Engineer: The site on the FAS1 domain of MPB83, a cell surface glycolipoprotein of Mycobacterium bovis, is mostly loops, where acidic side chains, amides and exposed backbone mix with a few hydrophobic groups. How does a helical minibinder suit such a polar surface?

The target is: QDPVATAASNNPMLSTLTSALSGKLNPDVNLVDTLNGGEYTVFAPTNAAFDKLPAATIDQLKTDAKLLSSILTYHVIAGQASPSRIDGTHQTLQGADLTVIGARDDLMVNNAGLVCGGVHTANATVYMIDTVL

The 82-residue starting binder is: SLRREYRVLKRLAKQRGVSSADFKELLRAHYLVMEEIKTKKLPPTVETLREVMIKHVKKMGLSEEMQEILVEIYVEMLEELQ

Predicted starting complex, target first:
Amino acid sequence: QDPVATAASNNPMLSTLTSALSGKLNPDVNLVDTLNGGEYTVFAPTNAAFDKLPAATIDQLKTDAKLLSSILTYHVIAGQASPSRIDGTHQTLQGADLTVIGARDDLMVNNAGLVCGGVHTANATVYMIDTVL
Amino acid sequence: SLRREYRVLKRLAKQRGVSSADFKELLRAHYLVMEEIKTKKLPPTVETLREVMIKHVKKMGLSEEMQEILVEIYVEMLEELQ
């Protein structure tokens, strides 16, 4: 079973996220070793989620490493949380909180709806979401 | 509590036959209402929460009938939990 960054790279719905995590979108930002090196819950926006961002915002992420790192780490919380335990308020790696409402197929992470959730990797539980947090 | 609110919304939506897709929009709107009340420091009265819910639901590409149903469900949840 693959570590989380490798698993994401093999999912065609997560290609923009993978580029953002691996230095391909912005060479000053590479979180692969960080994300593969601990136990995490990752809220993974799909390519469709990224498509909802203005094109100017995507272009900004290519040069603004601080913003990109902040956005990416906001999608990560420490520890693996199953769908039955993920509801509530959680502090992200970025430092600010996010709020998970609902259960199972009805999960809402802030204003982002679940696309597919509870996918296990070697070191992380992944929830695919329809909106960038 | 958010868990209690979710459980009531789910029950009321099921009673009305609201689809999974429309229920997702209700939950999204619920989060947006809570966020707006907090950030704008609005009074958390049923009237204010109703008005803010109407605003968010209107933006969601739902039929006018479904918009009304979701707002009614939201108000019913608020009244039940008072």

Analyst: Each trial tests binder replacements against the running best. All structures and binding outcomes here are computed predictions, not measurements.

Engineer: Take Phe23 to Leu with Lys24 to Arg, in helix 2. Phe23 rests against target Asp106, while Lys24 meets target Gly113, the Leu114 backbone and Asp130. If built, would this variant beat the starting binder?

Analyst: Probably not; it is predicted to fall short. Arg24 keeps the Asp130 salt bridge and adds target Met108 and the Asp105 backbone, but Leu23 and binder Tyr6 both lose target Asp106. Neither replacement can be blamed alone.

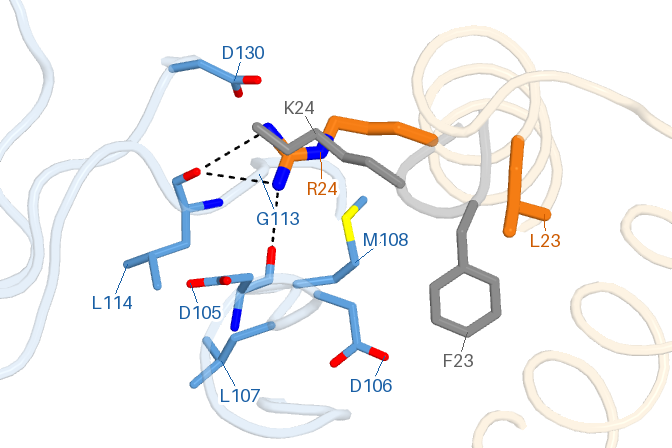
Lys24 to Arg and Phe23 to Leu, old side chains gray and new orange, with target residues including Asp105, Asp106 and Asp130 in blue. Dashes in these pictures mark polar contacts in a single prediction; the text goes by what most predictions agree on, which may be fewer bonds.

Engineer: Consider Ile37 to Val in helix 2 and Val46 to Ile in helix 3, where neither original has a lasting target contact. Where does that land?

Analyst: Below the running best, by prediction. Neither new residue reaches the target, yet binder Lys24 loses target Gly113 and Leu114, so the effect may be indirect.

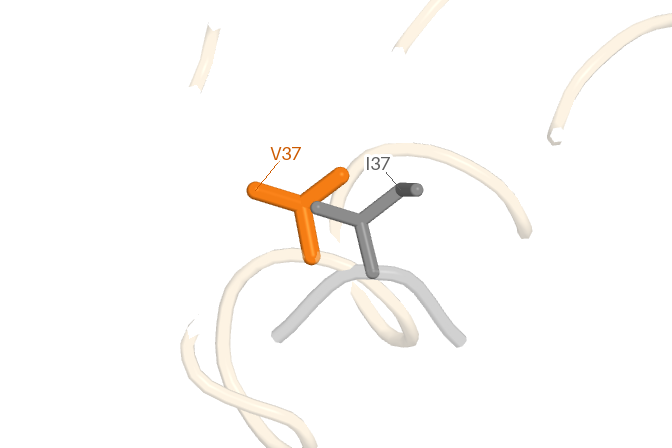
Ile37 to Val, with no target residue close enough to draw.

Engineer: What follows from Ser20 to Lys, Lys24 to Arg and Leu32 to Asn in helix 2, plus Met66 to Lys in helix 4? Lys24 pairs with target Asp130, Leu32 leans on target Asn111, and the others hold no contact.

Analyst: Predicted binding becomes slightly stronger, and all four carry forward. Lys20 forms a salt bridge with target Asp105, Arg24 adds a hydrogen bond to that residue's backbone, and Asn32 hydrogen-bonds to target Asn111. Polar partners plausibly suit these loops, though the credit belongs to the set.

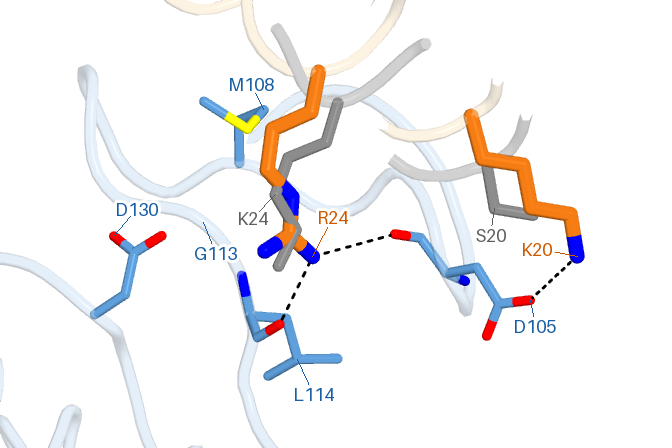
Lys24 to Arg and Ser20 to Lys, with target Asp105, Met108 and Asp130.

Engineer: Suppose the running best acquires Arg24 to Lys and Asn32 to Leu, reverting the residues bonded to target Asp105 and Asn111. Which way would binding move?

Analyst: Downward, in the prediction. Lys24 keeps target Asp130 but loses the Asp105 backbone, and Leu32 touches Asn111 without bonding. The missing hydrogen bonds may explain the decline.

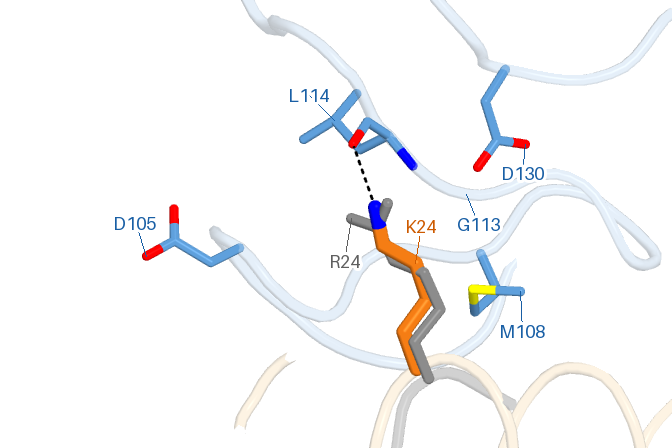
Arg24 to Lys, with target Asp105, Leu114 and Asp130.

Engineer: How would you label Leu9 to Met in helix 1, Arg24 to Lys, Ile37 to Val, and Leu49 to Lys in helix 3? Only Arg24 engages the target, including Asp130 and the Asp105 and Leu114 backbones.

Analyst: Neutral, as modelled. Lys24 loses both backbone bonds and the other three stay off the target. The surviving Asp130 salt bridge may be what counts.

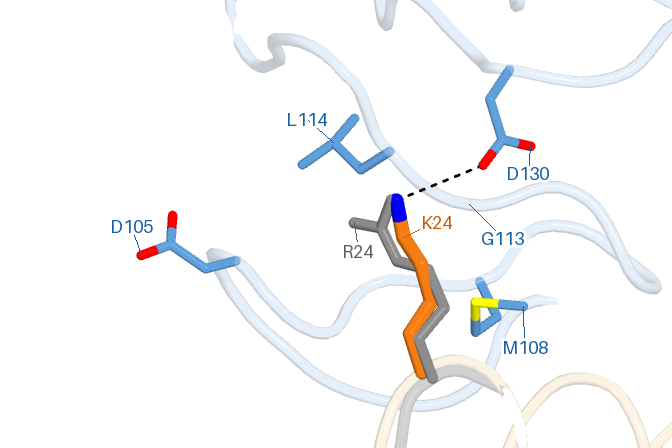
Arg24 to Lys, with target Gly113, Leu114 and Asp130.

Engineer: Tyr31, in helix 2, hydrogen-bonds to target Asn110 and lies against it and Asn111. How does Tyr31 to Ser alter the interaction?

Analyst: It leaves the predicted strength about the same. Ser31 bonds to the Asn110 backbone, suggesting that a small polar group can stand in for the ring.

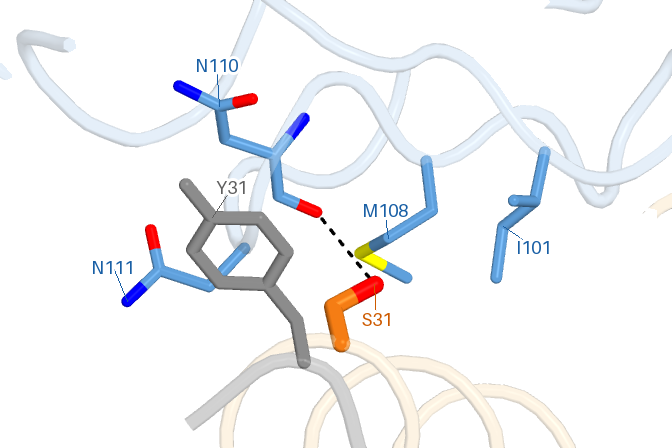
Tyr31 to Ser, with target Asn110 and Asn111.

Engineer: Would Ile37 to Val with Glu68 to Lys, in helix 4, beat the running best? Both positions are off the interface.

Analyst: Probably not; they are predicted to be even. Neither new residue meets the target. Binder Arg24 loses its bond to the target Asp105 backbone, apparently at little cost.

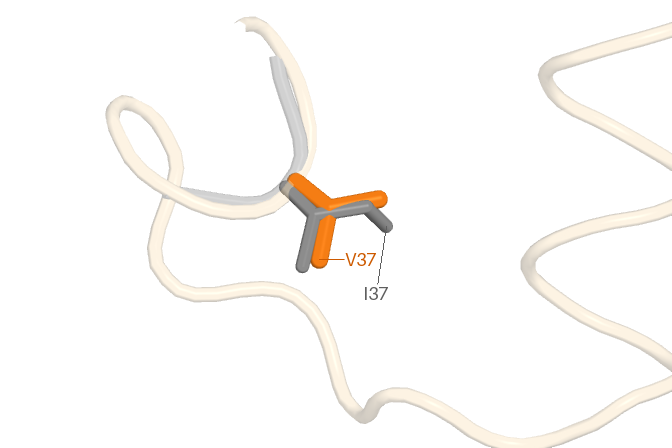
Ile37 to Val, with no target residue within drawing range.

Engineer: Lys20 pairs with target Asp105, and Leu27, also in helix 2, sits against target Met108. Where does Lys20 to Asn with Leu27 to Met land?

Analyst: On par, by prediction. Met27 preserves the hydrophobic contact, while Asn20 gives up the salt bridge, which therefore looks dispensable.

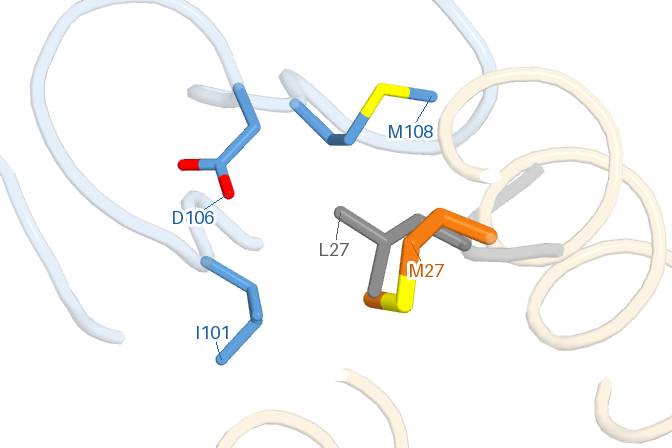
Leu27 to Met, with target Ile101, Asp106 and Met108.

Engineer: What consequence has Ile37 to Val with Lys59 to Gln, in helix 3? Neither original steadily touches the target.

Analyst: Essentially none for computed binding. The new residues also stay clear, and binder Leu2 slips off target Ile101 without evident penalty.

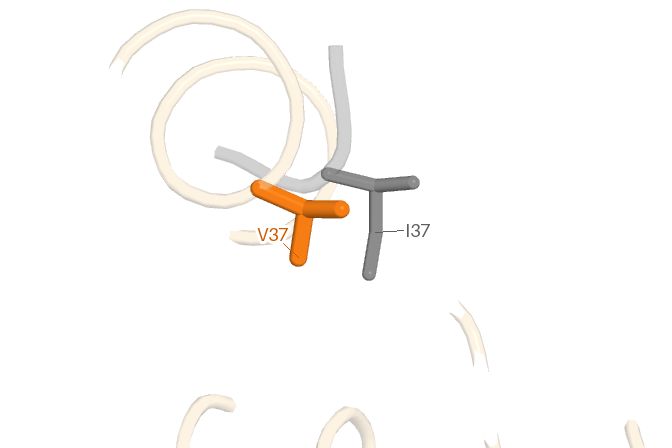
Ile37 to Val, with no target residue near enough to show.

Engineer: Arg24 pairs with target Asp130, touches Met108 and Gly113, and bonds to loop backbone. With Arg24 to Tyr, which way would binding move?

Analyst: Sharply downward, the prediction says. Tyr24 still touches both residues and bonds to the backbones of target Leu107, Gly113 and Leu114, but the Asp130 salt bridge disappears. Backbone bonds apparently cannot make up for the positive charge, and the bulky ring may also disturb nearby contacts.

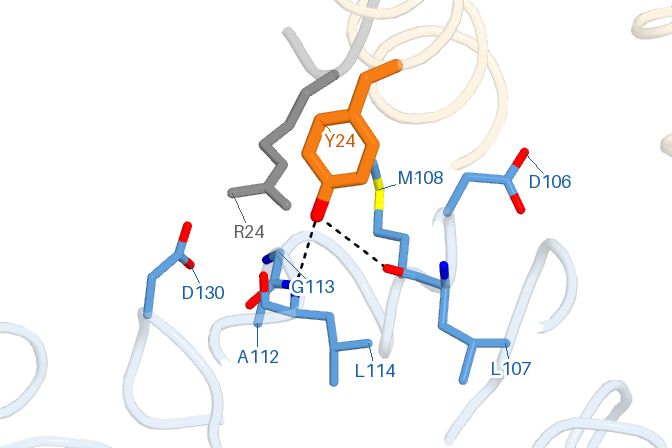
Arg24 to Tyr, with target Leu107, Gly113, Leu114 and Asp130.

Engineer: Starting from those same arginine contacts, which label fits Arg24 to Lys alone?

Analyst: Neutral, as computed. Lys24 retains target Asp130, Met108 and the Leu114 backbone, so either cation seems to serve. That points to Asn32 to Leu as the likelier cause when the two reversions come together.

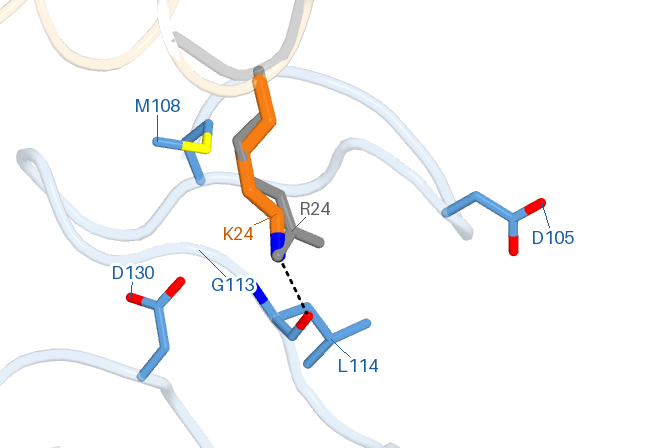
Arg24 to Lys, with target Met108, Leu114 and Asp130.

Engineer: In helix 1, Tyr6 lies against target Gly102 and Asp106, hydrogen-bonding to the latter. How does Tyr6 to Leu alter the interaction?

Analyst: The predicted interaction is greatly diminished. Leu6 touches target Ile101 and Gly102 but misses Asp106. Binder Phe23 also loses Asp106, and binder Lys20 and Arg24 lose target Asp105. The large aromatic side chain may help seat the binder against this whole loop.

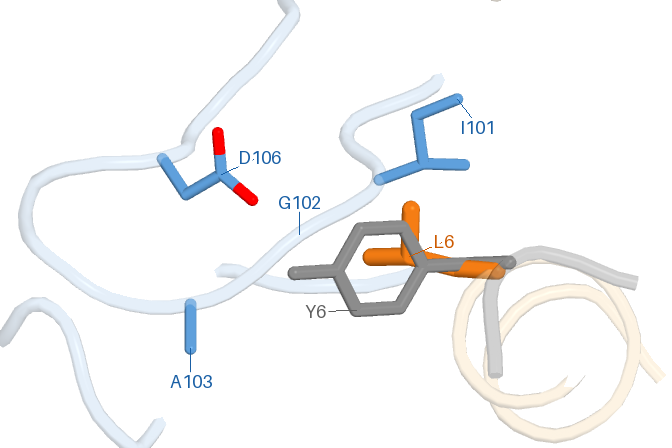
Tyr6 to Leu, with target Ile101, Gly102 and Asp106.

Engineer: Lys10, in helix 1, forms a salt bridge with target Asp106, and Tyr31 meets target Asn110 and Asn111. What follows from Lys10 to His with Tyr31 to Ser?

Analyst: Binding is expected to weaken. Ser31 again bonds to the Asn110 backbone, but His10 only grazes Asp106. Since serine alone is tolerated, the likely cause is that histidine, shorter and mostly uncharged, cannot sustain the salt bridge.

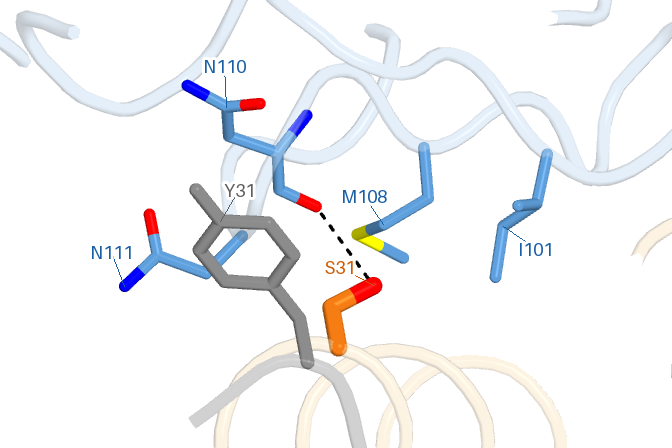
Tyr31 to Ser, with target Met108, Asn110 and Asn111.

Engineer: Leu9 has no lasting target contact. If the running best acquires Leu9 to Asn, where would binding move?

Analyst: Upward, by prediction, so Asn9 carries forward. It makes no steady contact either and the interface is unchanged, so the contacts don't explain the gain.

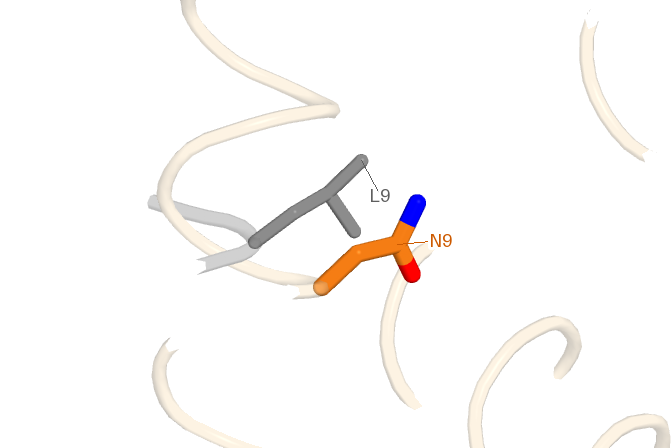
Leu9 to Asn, with no target residue close enough to draw.

Engineer: How would you label Met60 to Ser, in helix 3, with Glu68 to Lys? Both originals lie off the interface.

Analyst: Slightly beneficial, as modelled, and both are kept. No contact changes to account for it, and neither replacement is isolated.

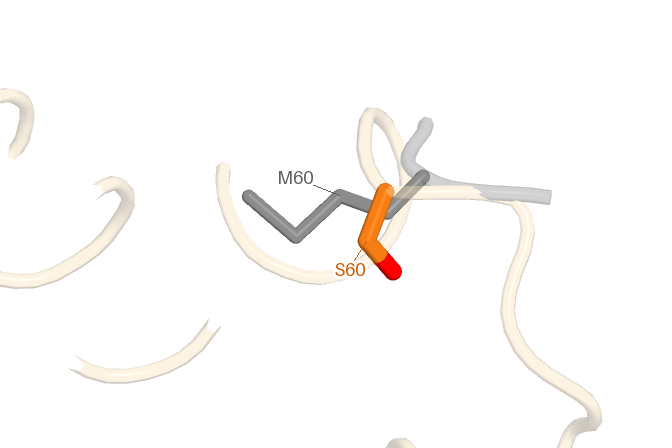
Met60 to Ser, with no target residue within drawing range.

Engineer: Phe23 rests on target Asp106, while Lys41, in a binder loop, holds no contact. How do Phe23 to Leu and Lys41 to Gly alter the interaction?

Analyst: The predicted interaction is enhanced, and both join the running best. Neither steadily touches the target, but binder Arg3 gains target Ile101, and Tyr6 trades target Gly102 and Asp106 for Met108. Its hydrogen bond thus seems optional. Similar shifts accompany Leu23 in the first trial, which fares worse, so they cannot by themselves explain this gain.

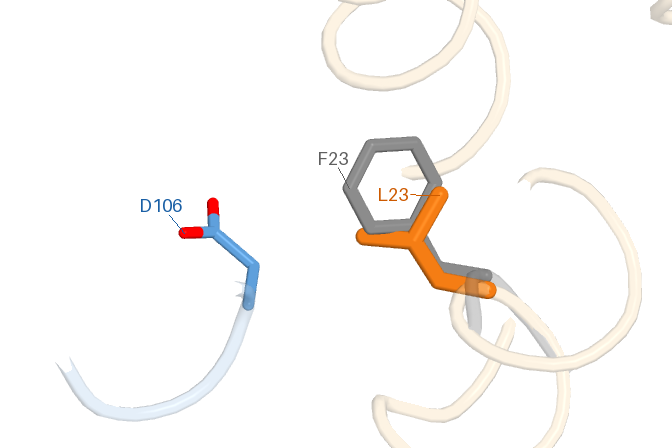
Phe23 to Leu, with target Asp106.

Engineer: Would Met34 to Ala in helix 2, with Val57 to Leu in helix 3, beat the running best? Neither currently has a steady target contact.

Analyst: Probably not; the prediction has them even. Both new residues stay off the target. Binder Tyr6 returns to target Gly102 and Asp106, suggesting that either placement of its ring works.

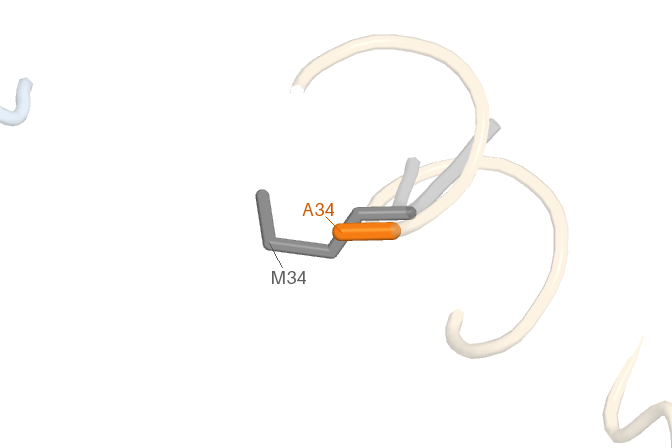
Met34 to Ala, with no target residue near enough to show.

Engineer: Take Leu23 to Phe and Arg24 to Lys, with Val46 to Lys and Val52 to Leu in helix 3. Only Arg24 contacts the target, at Met108, Gly113, Leu114 and Asp130. Where does this land?

Analyst: Below the running best, as computed. Phe23 and Tyr6 regain target Asp106, but Lys24 loses the Leu114 backbone bond, and binder Leu2 and Arg3 leave target Ile101. Lys46 and Leu52 make no contact. The losses may outweigh the gains, though no single replacement can be blamed.

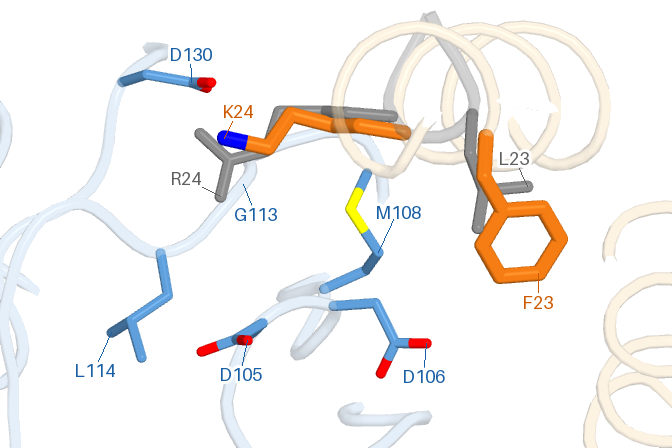
Arg24 to Lys and Leu23 to Phe, with target Asp106, Met108, Leu114 and Asp130.

Engineer: Which design comes out best overall?

Analyst: The one carrying Leu9 to Asn, Ser20 to Lys, Phe23 to Leu, Lys24 to Arg, Leu32 to Asn, Lys41 to Gly, Met60 to Ser, Met66 to Lys and Glu68 to Lys. It is predicted to bind far better than the start, with a confidently modelled interface.

Its sequence is: SLRREYRVNKRLAKQRGVSKADLRELLRAHYNVMEEIKTKGLPPTVETLREVMIKHVKKSGLSEEKQKILVEIYVEMLEELQ

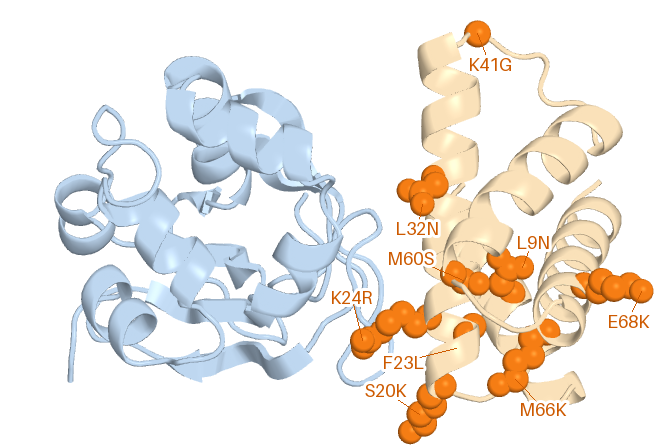
The whole final complex, target pale blue and binder pale orange, with side chains that differ from the start as orange spheres.

Engineer: So what does this target want from a binder?

Analyst: The predictions favor positive charges facing its aspartates, especially Arg or Lys at binder position 24 for target Asp130, and probably Lys10 for target Asp106. They favor tyrosine at position 6, apparently for its ring, and polar partners for target Asn110 and Asn111: Tyr or Ser at 31 and probably Asn at 32. Leu or Met at 27 covers target Met108, while the Lys20 salt bridge looks optional.

Binder Leu2 on target Ile101, Arg3 on target Asp87, and Arg28 on target Asn111, Asp130 and Thr131 complete the modelled interface. No trial replaces these three, and Arg28 sits near the like charge of target Lys52. Positions off the interface can matter too, as Asn9 shows. The predictions argue most strongly against Tyr at 24 and Leu at 6, and more tentatively against His at 10 and Leu at 32.